# Fitting an antibody to heat shock protein 15

An arginine, flanked by acidic side chains, short strands and helices, marks the site studied here on bacterial heat shock protein 15. The binder is an antibody Fv. Every structure and outcome below is a model's prediction, untested by experiment.

Target: MRLDKWLWAARFYKTRRLATDEINKGRVKVNGSEAKPARNVAVGDLLTIRKLQTIFEVEVRQLIEQRGPASVATTMYTETDESIKRREHERELRRLSPQPSSETLTSRDKRRLRDVKQGKIF

Starting binder: VH: EVKLVESGGGLVQPGGSLTLSCATSGFIFSLRHMYWVRQTPEKRLEWVAYIAPDGSASYYSDAVKGRFTISRDNAKNTLFLQMSRLKSEDTAVYYCARHSYGALYYWGQGTSVTVSS VL: DVVMTQTPLSLPVSLGDQASISCRSSQSLLELNTKNLLHWYLQKPGQSPKLLIYKVSNRASGVPDRFSGSGSGTDFTLKISRVEAEDLGVYFCSQDIGNFRVTFGGGTKLEIK

In silico complex, binder last:
């Protein structure tokens, strides 16, 4: 089954054309390597899908060629523990990032933010 | 730490009903494929049911289809197995399990169900 | 369905021995889904099963390197290079072919002579 078709069927992209474009931009890797839209995927393959603000790492569970309802799509893959941890870590970094506001960060918040950026805590 | 704790087992007469629960913690439950697996008195392991992360799809072994219902409450991080029209063949220790990396990576301690007249 | 057959059913050993457990599938796992979704579990006395090896040869977290898995198609083997007391229990193989069904072997009891 083609990579671009799988990504569309699993609902990572709204259209197959968009899936193809994103693969050609190098935003999708299969088992750690850049891939072409026509690359065949297999059950157990590890996909890295770079989106604008986040990176998904998923394992292929099913090869369904039709784009069905969301209930079918959710069965087609499982996200890795590492991917979930990384996404939650990145979400916490964005929550703690300095922004224009009426409130000043405490010394504890500043220290924690530095530690998160340096990878000392998650 | 990943934790799965089953409860609700007991002694039931044939034809009776029972609902098992699996309380989870230490991971994002709503993102996980979940399973019920049972171990018979002969120590054989048998798959019982599967449920998708959002609860939108579920599948059953032929032995329990039509009698058992798997469900989940993602707000409470809890998996359920509703069992009806129980038979002596349903006597087993029931485990909930979390799927990861193509396998049933984490298992609970199990809860015992005995179906006996 | 895919039937998983384990041999032997009971494997008596002395501590320090090498042990070998066989698992055979009724259908080629390569033909079914291409990734040899064949796994091994250990159930120690009084405990639930724990994942030992996934996808034929990958050790789960915390599993010592004296455990190794191999095989393809229909024939799979779990080896323990030097059996220790904490290795005693029942070993199960299983397959998951991505169709929501999991089937298990009948188990192999590793026990002291």
């Amino acid at each position: 089954m083609r990579l671009d078709k799988w990504l569309w069927a699993a609902r990572f992209y709204k259209t197959r054309r968009l899936a193809t474009d994103e693969i050609n931009k190098g935003r999708v890797k299969v088992n750690g390597s850049e891939a072409k839209p026509a690359r065949n995927v297999a059950v157990g393959d590890l996909l890295t899908i770079r989106k604008l603000q986040t990176i998904f790492e998923v394992e292929v569970r099913q090869l369904i060629e039709q784009r069905g309802p969301a209930s079918v799509a959710t069965t087609m893959y499982t996200e890795t523990d590492e991917s979930i941890k990384r996404r939650e870590h990145e979400r916490e970094l964005r929550r703690l990032s300095p922004q224009p506001s009426s409130e000043t960060l405490t010394s504890r918040d500043k220290r924690r933010l530095r530690d998160v950026k340096q990878g000392k805590i998650f | 730490e990943v934790k799965l704790v089953e409860s609700g087992g007991g002694l039931v007469q044939p034809g009776g009903s029972l609902t098992l629960s699996c309380a989870t913690s230490g991971f994002i439950f709503s993102l996980r494929h979940m399973y019920w697996v049972r171990q018979t008195p002969e120590k054989r392991l048998e798959w019982v049911a599967y449920i998708a992360p959002d609860g939108s799809a579920s599948y059953y072994s032929d032995a329990v289809k039509g009698r058992f219902t798997i469900s989940r409450d993602n707000a409470k991080n809890t998996l359920f197995l509703q069992m009806s029209r129980l038979k002596s063949e349903d006597t087993a220790v029931y485990y909930c399990a979390r799927h990861s990396y193509g396998a049933l990576y984490y298992w609970g301690q199990g809860t015992s169900v005995t179906v006996s007249s | 369905d895919v039937v998983m057959t384990q041999t032997p059913l009971s494997l008596p050993v002395s501590l320090g021995d090498q042990a070998s457990i066989s698992c055979r599938s009724s259908q080629s796992l390569l033909e079914l889904n291409t990734k040899n979704l064949l796994h091994w579990y250990l159930q120690k006395p009084g405990q639930s099963p724990k994942l030992l090896i996934y996808k034929v040869s990958n050790r789960a977290s915390g599993v010592p390197d004296r455990f190794s898995g191999s095989g393809s198609g229909t024939d799979f083997t779990l080896k323990i290079s030097r059996v220790e007391a904490e290795d005693l229990g029942v070993y199960f193989c299983s397959q998951d072919i991505g169709n929501f069904r999991v089937t298990f072997g009948g188990g192999t009891k590793l026990e002291i002579k």

Binder residues carry H: (heavy) or L: (light), target residues have no prefix, and numbering is sequential along each chain. At the start, H:Y35 and H:H99 meet the arginine, R61. Around it, H:R32 and H:R98 form salt bridges with D81, L:K55 with E59, and L:K35 with D45.

## 1. Serine in CDR-L3

Problem: L:G98 grazes R61 and Q62. Would G to S at position L:98 strengthen the binder's grip?

Solution: No, predicted binding stays roughly where it was. The serine finds no lasting partner, so its hydroxyl probably adds little. The starting design remains the current lead.

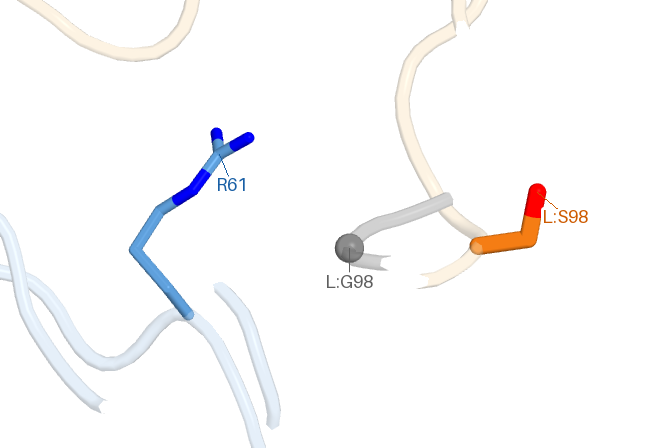
G to S at position L:98 beside R61, with the old residue gray, the new orange and the target blue. The close-ups each come from a single predicted structure, whose polar contacts are dashed; the text goes by what most predictions agree on, which may be fewer bonds.

## 2. Glutamine in CDR-L3

Problem: L:D96 makes only slight contact with R61. Does D to Q at position L:96 leave affinity intact?

Solution: No, predicted affinity drops, and the binder cannot be placed reliably. A negative charge near R61 may matter even without close contact.

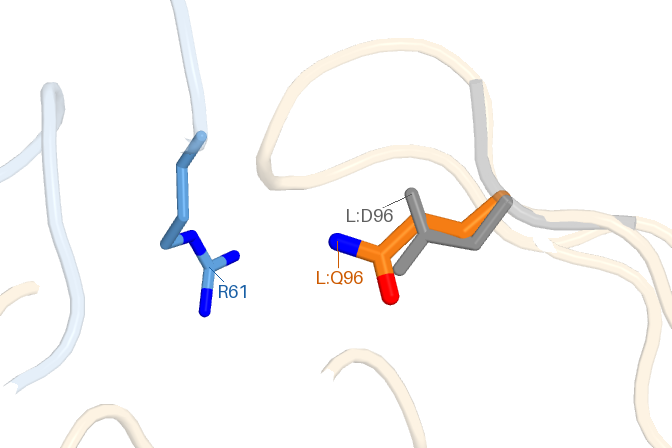
D to Q at position L:96, with R61.

## 3. Phenylalanine in CDR-L1

Problem: L:T34 brushes A42 and V43. Is T to F at position L:34 better, worse or the same for binding, compared with the current lead?

Solution: Worse, by prediction. No dependable pose emerges to explain why, though the ring may be too bulky here.

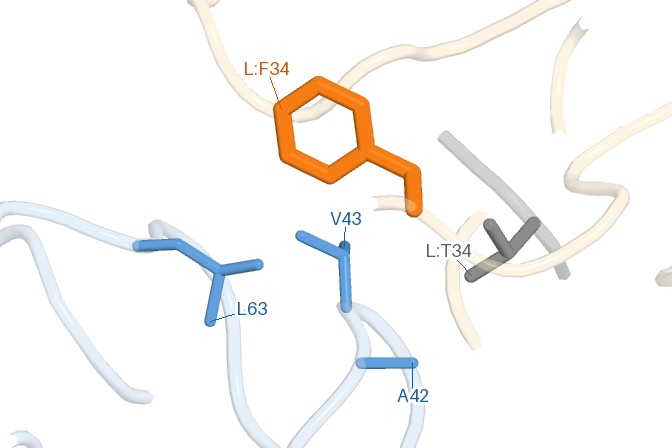
T to F at position L:34, with A42, V43 and L63.

## 4. Asparagine in CDR-L1

Problem: L:K35 rests against G44 and pairs with D45. Could K to N at position L:35 give a tighter hold?

Solution: Yes, the modelled hold is tighter, and this design becomes the current lead. Asparagine lies against V43 and G44, hydrogen bonding to the V43 backbone and to D45. These close polar contacts apparently outweigh the lost salt bridge.

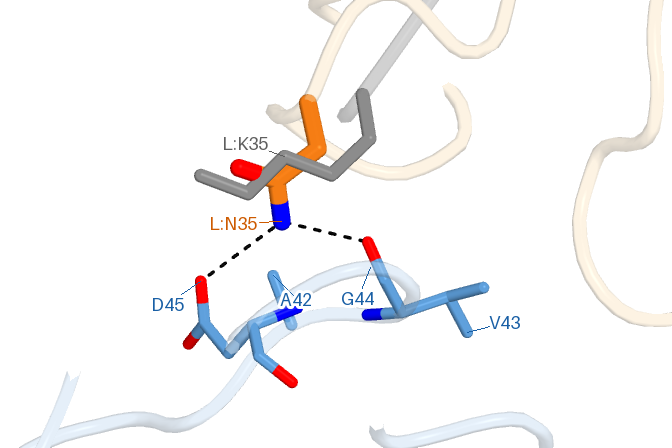
K to N at position L:35, with A42, V43, G44 and D45.

## 5. Threonine in CDR-H3

Problem: H:Y101 only skims E59 and D81. Would Y to T at position H:101 strengthen the grip?

Solution: Yes, predicted binding strengthens greatly, and the edit is carried forward. Threonine merely grazes E59, while hydrogen bonds from H:Y35 to R61 and from H:S56 to the S71 backbone disappear. The contacts do not explain the gain; perhaps the loop settles more easily without the ring.

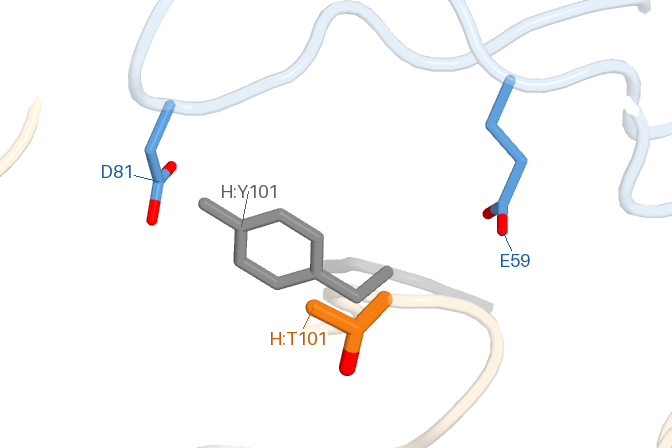
Y to T at position H:101, with E59 and D81.

## 6. Threonine in CDR-L3

Problem: L:I97 lightly touches V43. Does I to T at position L:97 leave affinity intact?

Solution: Yes, computed affinity is about the same, so the current lead stays. Threonine makes no stable contact, and L:F100 leaves R61. The isoleucine probably contributes little.

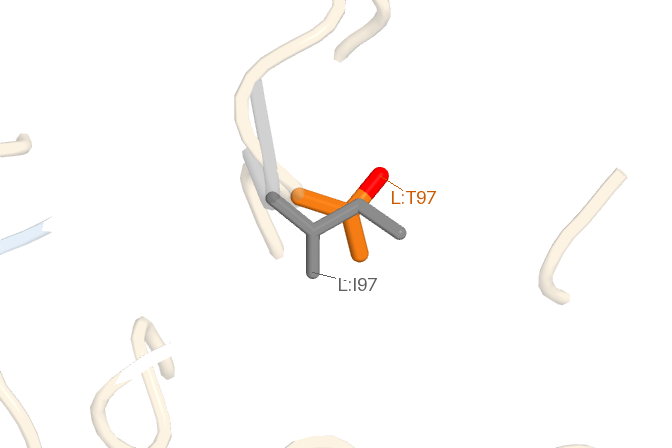
I to T at position L:97, with no target residue near enough to draw.

## 7. Edits across the heavy chain

Problem: H:R32 pairs with D81, bonds to the E79 backbone and leans on I84. H:H33 bonds to the Y77 backbone and lies against T75 and T78. H:Y50 grazes T75, and H:Y106 grazes D81. Is a design with R to K at position H:32, H to R at H:33, Y to H at H:50 and Y to K at H:106 better, worse or the same?

Solution: Far worse in predicted binding. H:K32 keeps only the D81 salt bridge, H:R33 bonds to the T74 backbone, and H:H50 and H:K106 find no steady partner.

The binder shifts, bringing H:A57 onto S71, H:Y59 onto T75 and L:L37 onto R61. Meanwhile, H:R98 loses its bridge to D81, H:H99 its packing against R61, and L:N35 its bond to V43. Disturbing CDR-H1 is a plausible cause, but no edit can be blamed alone.

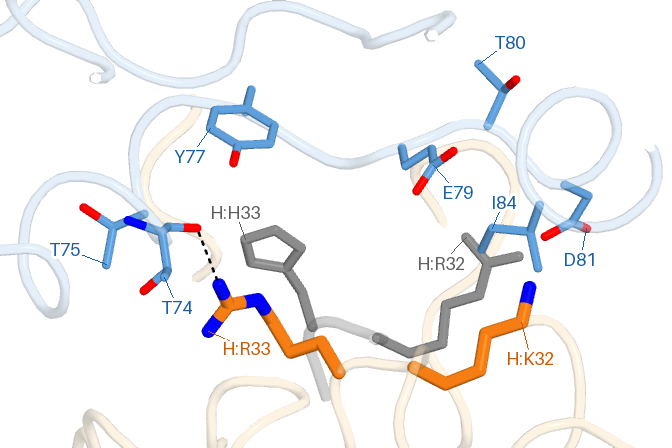
R to K at position H:32 and H to R at H:33, with T74, T75, Y77, E79, T80, D81 and I84.

## 8. Isoleucine in CDR-L3

Problem: In the current lead, L:D96 forms a salt bridge with R61. Could D to I at position L:96 tighten the hold?

Solution: No, the predicted hold is far looser. Isoleucine has no steady contact, and L:N35 loses its hydrogen bonds to V43 and D45. New contacts from H:H33 and H:Y35 to R61, and from L:N99 to Q62, do not compensate. As with glutamine, the missing charge is the likely cause.

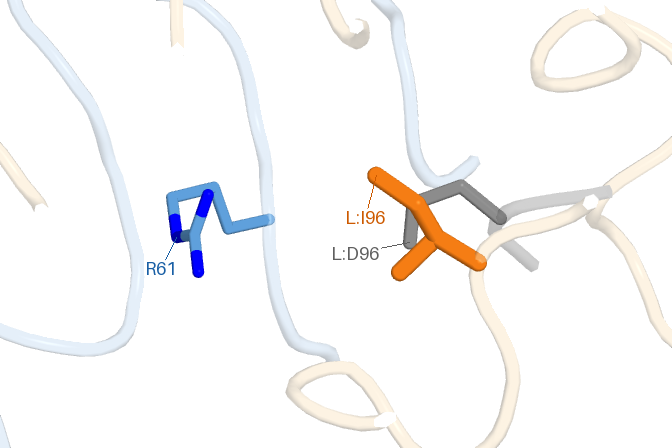
D to I at position L:96, with R61.

## 9. Isoleucine in CDR-L1

Problem: L:L37 nestles against V43 and G44. Would L to I at position L:37 strengthen the grip?

Solution: No, it weakens the modelled grip. Isoleucine keeps V43 but loses G44. It branches closer to the backbone than leucine, so shape seems to matter here as well as hydrophobicity.

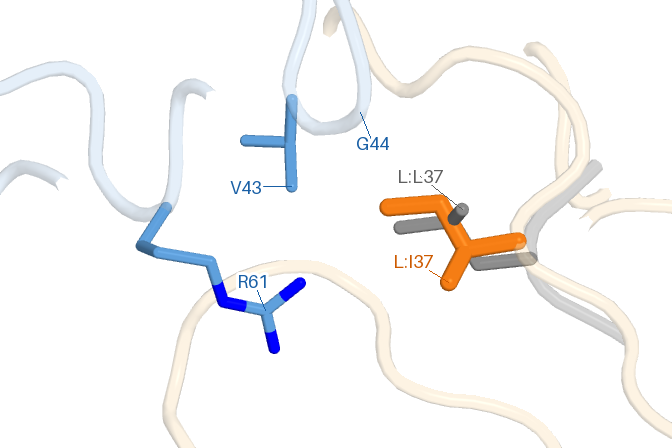
L to I at position L:37, with V43, G44 and R61.

## 10. Leucine in CDR-L3

Problem: L:F100 lies against R61, Q62 and T75. Does F to L at position L:100 leave affinity intact?

Solution: Yes, expected affinity is intact, though the edit is not kept. Leucine still reaches Q62 and T75, suggesting that the ring and its contact with R61 are dispensable.

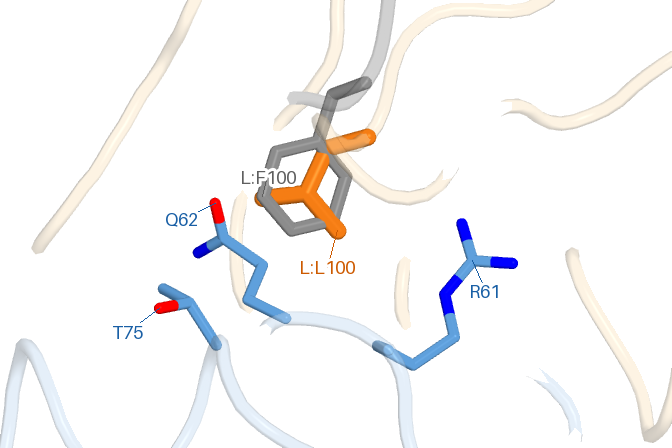
F to L at position L:100, with R61, Q62 and T75.

## 11. Proline in CDR-L3

Problem: L:G98 now brushes V43 and R61. Is G to P at position L:98 better, worse or the same for binding?

Solution: About the same, as computed, and glycine stays. Like serine, proline makes no lasting contact. The loop apparently tolerates a stiffer backbone here.

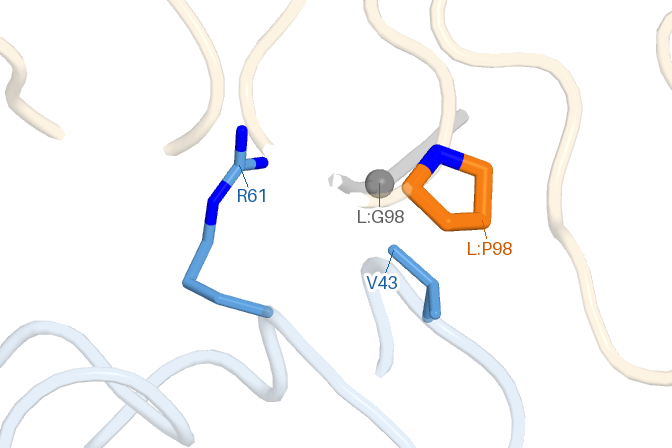
G to P at position L:98, with V43 and R61.

## 12. Edits in CDR-H2 and CDR-L1

Problem: H:A52 and H:A57 skim T75, L:E31 has no steady partner, and L:N35 rests on G44 while bonding to V43 and D45. Could A to S at position H:52, A to H at H:57, E to S at L:31 and N to K at L:35 together tighten the hold?

Solution: Yes, a tighter hold is predicted, and this design becomes the current lead. H:H57 spreads over S71, V72 and T75. The restored L:K35 touches A42, pairs with D45 and bonds backbone to backbone with V43. H:S52 still skims T75 and L:S31 stays unengaged, while H:S56 leaves S71 and L:F100 leaves T75. Histidine's broader cover of the helix may help, but these edits are not tested separately.

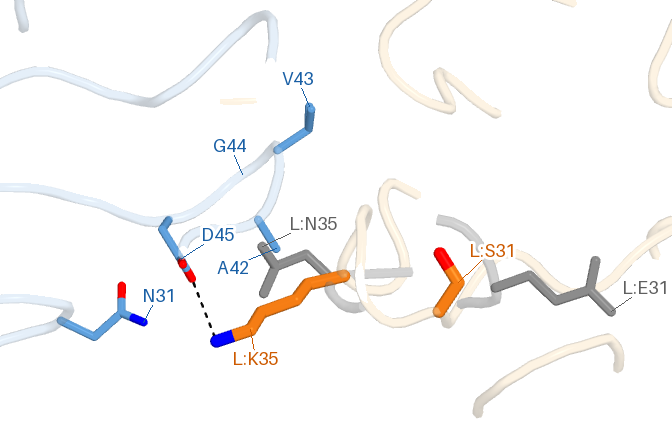
N to K at position L:35 and E to S at L:31, with target residues N31, A42, V43, G44 and D45.

## 13. Tyrosine in CDR-H3

Problem: H:H99 presses against R61 and hydrogen bonds to it. Would H to Y at position H:99 strengthen the grip?

Solution: No, predicted binding hardly moves, and histidine stays. Tyrosine bonds to E59 and R61 and lies against R61 and T78, but L:K55 no longer rests on G44. Gains and losses may cancel.

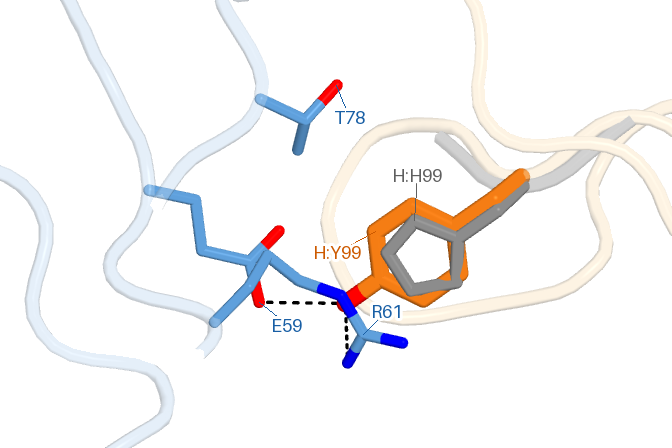
H to Y at position H:99, with E59, R61 and T78.

## 14. Edits in CDR-H2, CDR-L1 and CDR-L3

Problem: H:Y50 grazes T75, the L:L32 backbone bonds to N40, L:D96 pairs with R61, and L:F100 leans on Q62. Does combining Y to L at position H:50, L to W at L:32, D to R at L:96 and F to I at L:100 leave affinity intact?

Solution: No, predicted affinity drops sharply, and no trustworthy pose results. Arginine at L:96 could repel R61, which fits the earlier losses at this position, although the other edits may contribute.

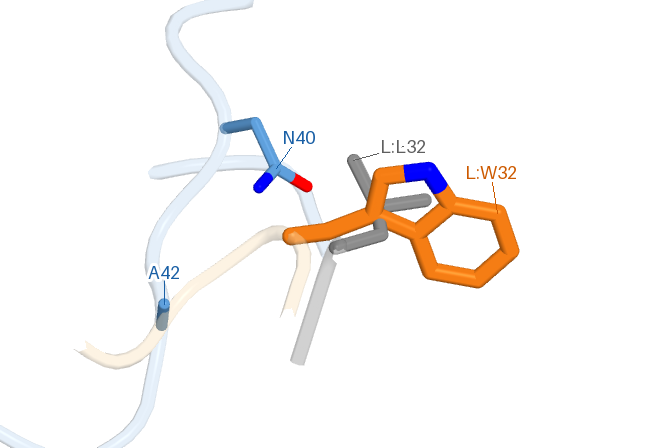
L to W at position L:32, overlaid on the earlier design's pose, with N40 and A42.

## 15. Phenylalanine in CDR-H3

Problem: H:Y106 makes glancing contact with D81. Is Y to F at position H:106 better, worse or the same for binding?

Solution: Much the same, by prediction, so the current lead stands. Phenylalanine grazes D81 too, suggesting that the hydroxyl does little.

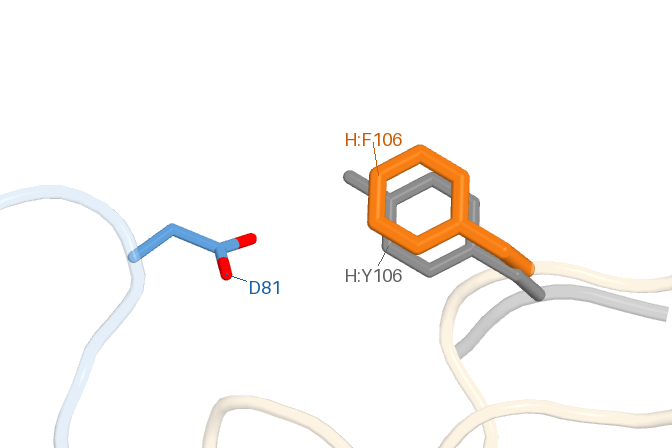
Y to F at position H:106, with D81.

## 16. Glutamate in CDR-H3

Problem: H:H99 meets R61 through packing and hydrogen bonding. Could H to E at position H:99 give a tighter hold?

Solution: No, the modelled hold stays similar, and the edit is not kept. Glutamate lies against R61 and forms a salt bridge with it. With L:D96 already paired to that arginine in the current lead, another acid may add little.

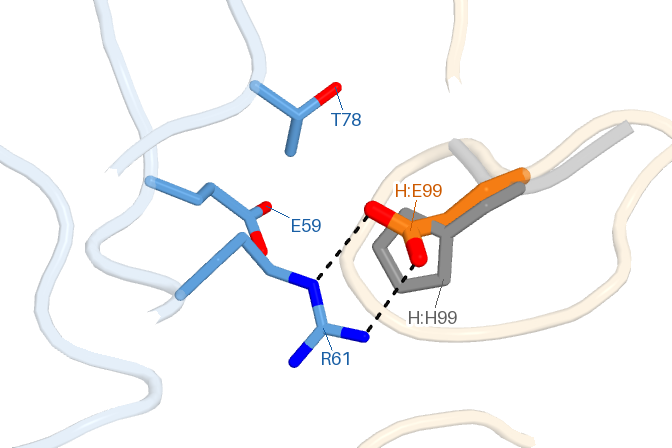
H to E at position H:99, with E59, R61 and T78.

## What this target wants

Design 12 is the best overall, with a confidently modelled interface and far better predicted binding than the start. It carries A to S at position H:52, A to H at H:57, Y to T at H:101 and E to S at L:31, with L:35 back to lysine.

Final binder: VH: EVKLVESGGGLVQPGGSLTLSCATSGFIFSLRHMYWVRQTPEKRLEWVAYISPDGSHSYYSDAVKGRFTISRDNAKNTLFLQMSRLKSEDTAVYYCARHSTGALYYWGQGTSVTVSS VL: DVVMTQTPLSLPVSLGDQASISCRSSQSLLSLNTKNLLHWYLQKPGQSPKLLIYKVSNRASGVPDRFSGSGSGTDFTLKISRVEAEDLGVYFCSQDIGNFRVTFGGGTKLEIK

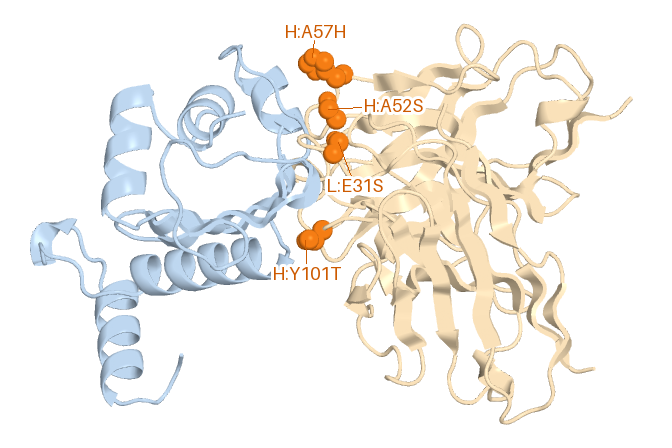
The final complex, with the target pale blue, the binder pale orange and side chains that differ from the start as orange spheres.

The predictions favor aspartate at L:96 opposite R61, since every design that replaces it fares worse. H:99 also meets R61, but histidine, tyrosine and glutamate serve about equally. The target's acids are matched by positive side chains: H:R32 and H:R98 at D81, and L:K55 at E59. H:H33 bonds to the Y77 backbone, while H:L31 and H:I28 cover I84 and E88.

Along V43 to D45, the predictions favor leucine at L:37 and a polar partner for D45 at L:35. Asparagine beats lysine there as a lone edit, yet lysine serves in the best combination. Threonine is strongly preferred to tyrosine at H:101, whereas histidine at H:57 is supported only as part of a group.

The edits tried singly at L:97, L:98, L:100 and H:106 change little. The predictions argue against removing or reversing the charge at L:96, placing phenylalanine at L:34 or isoleucine at L:37, and, less certainly, replacing H:R32 and H:H33 together.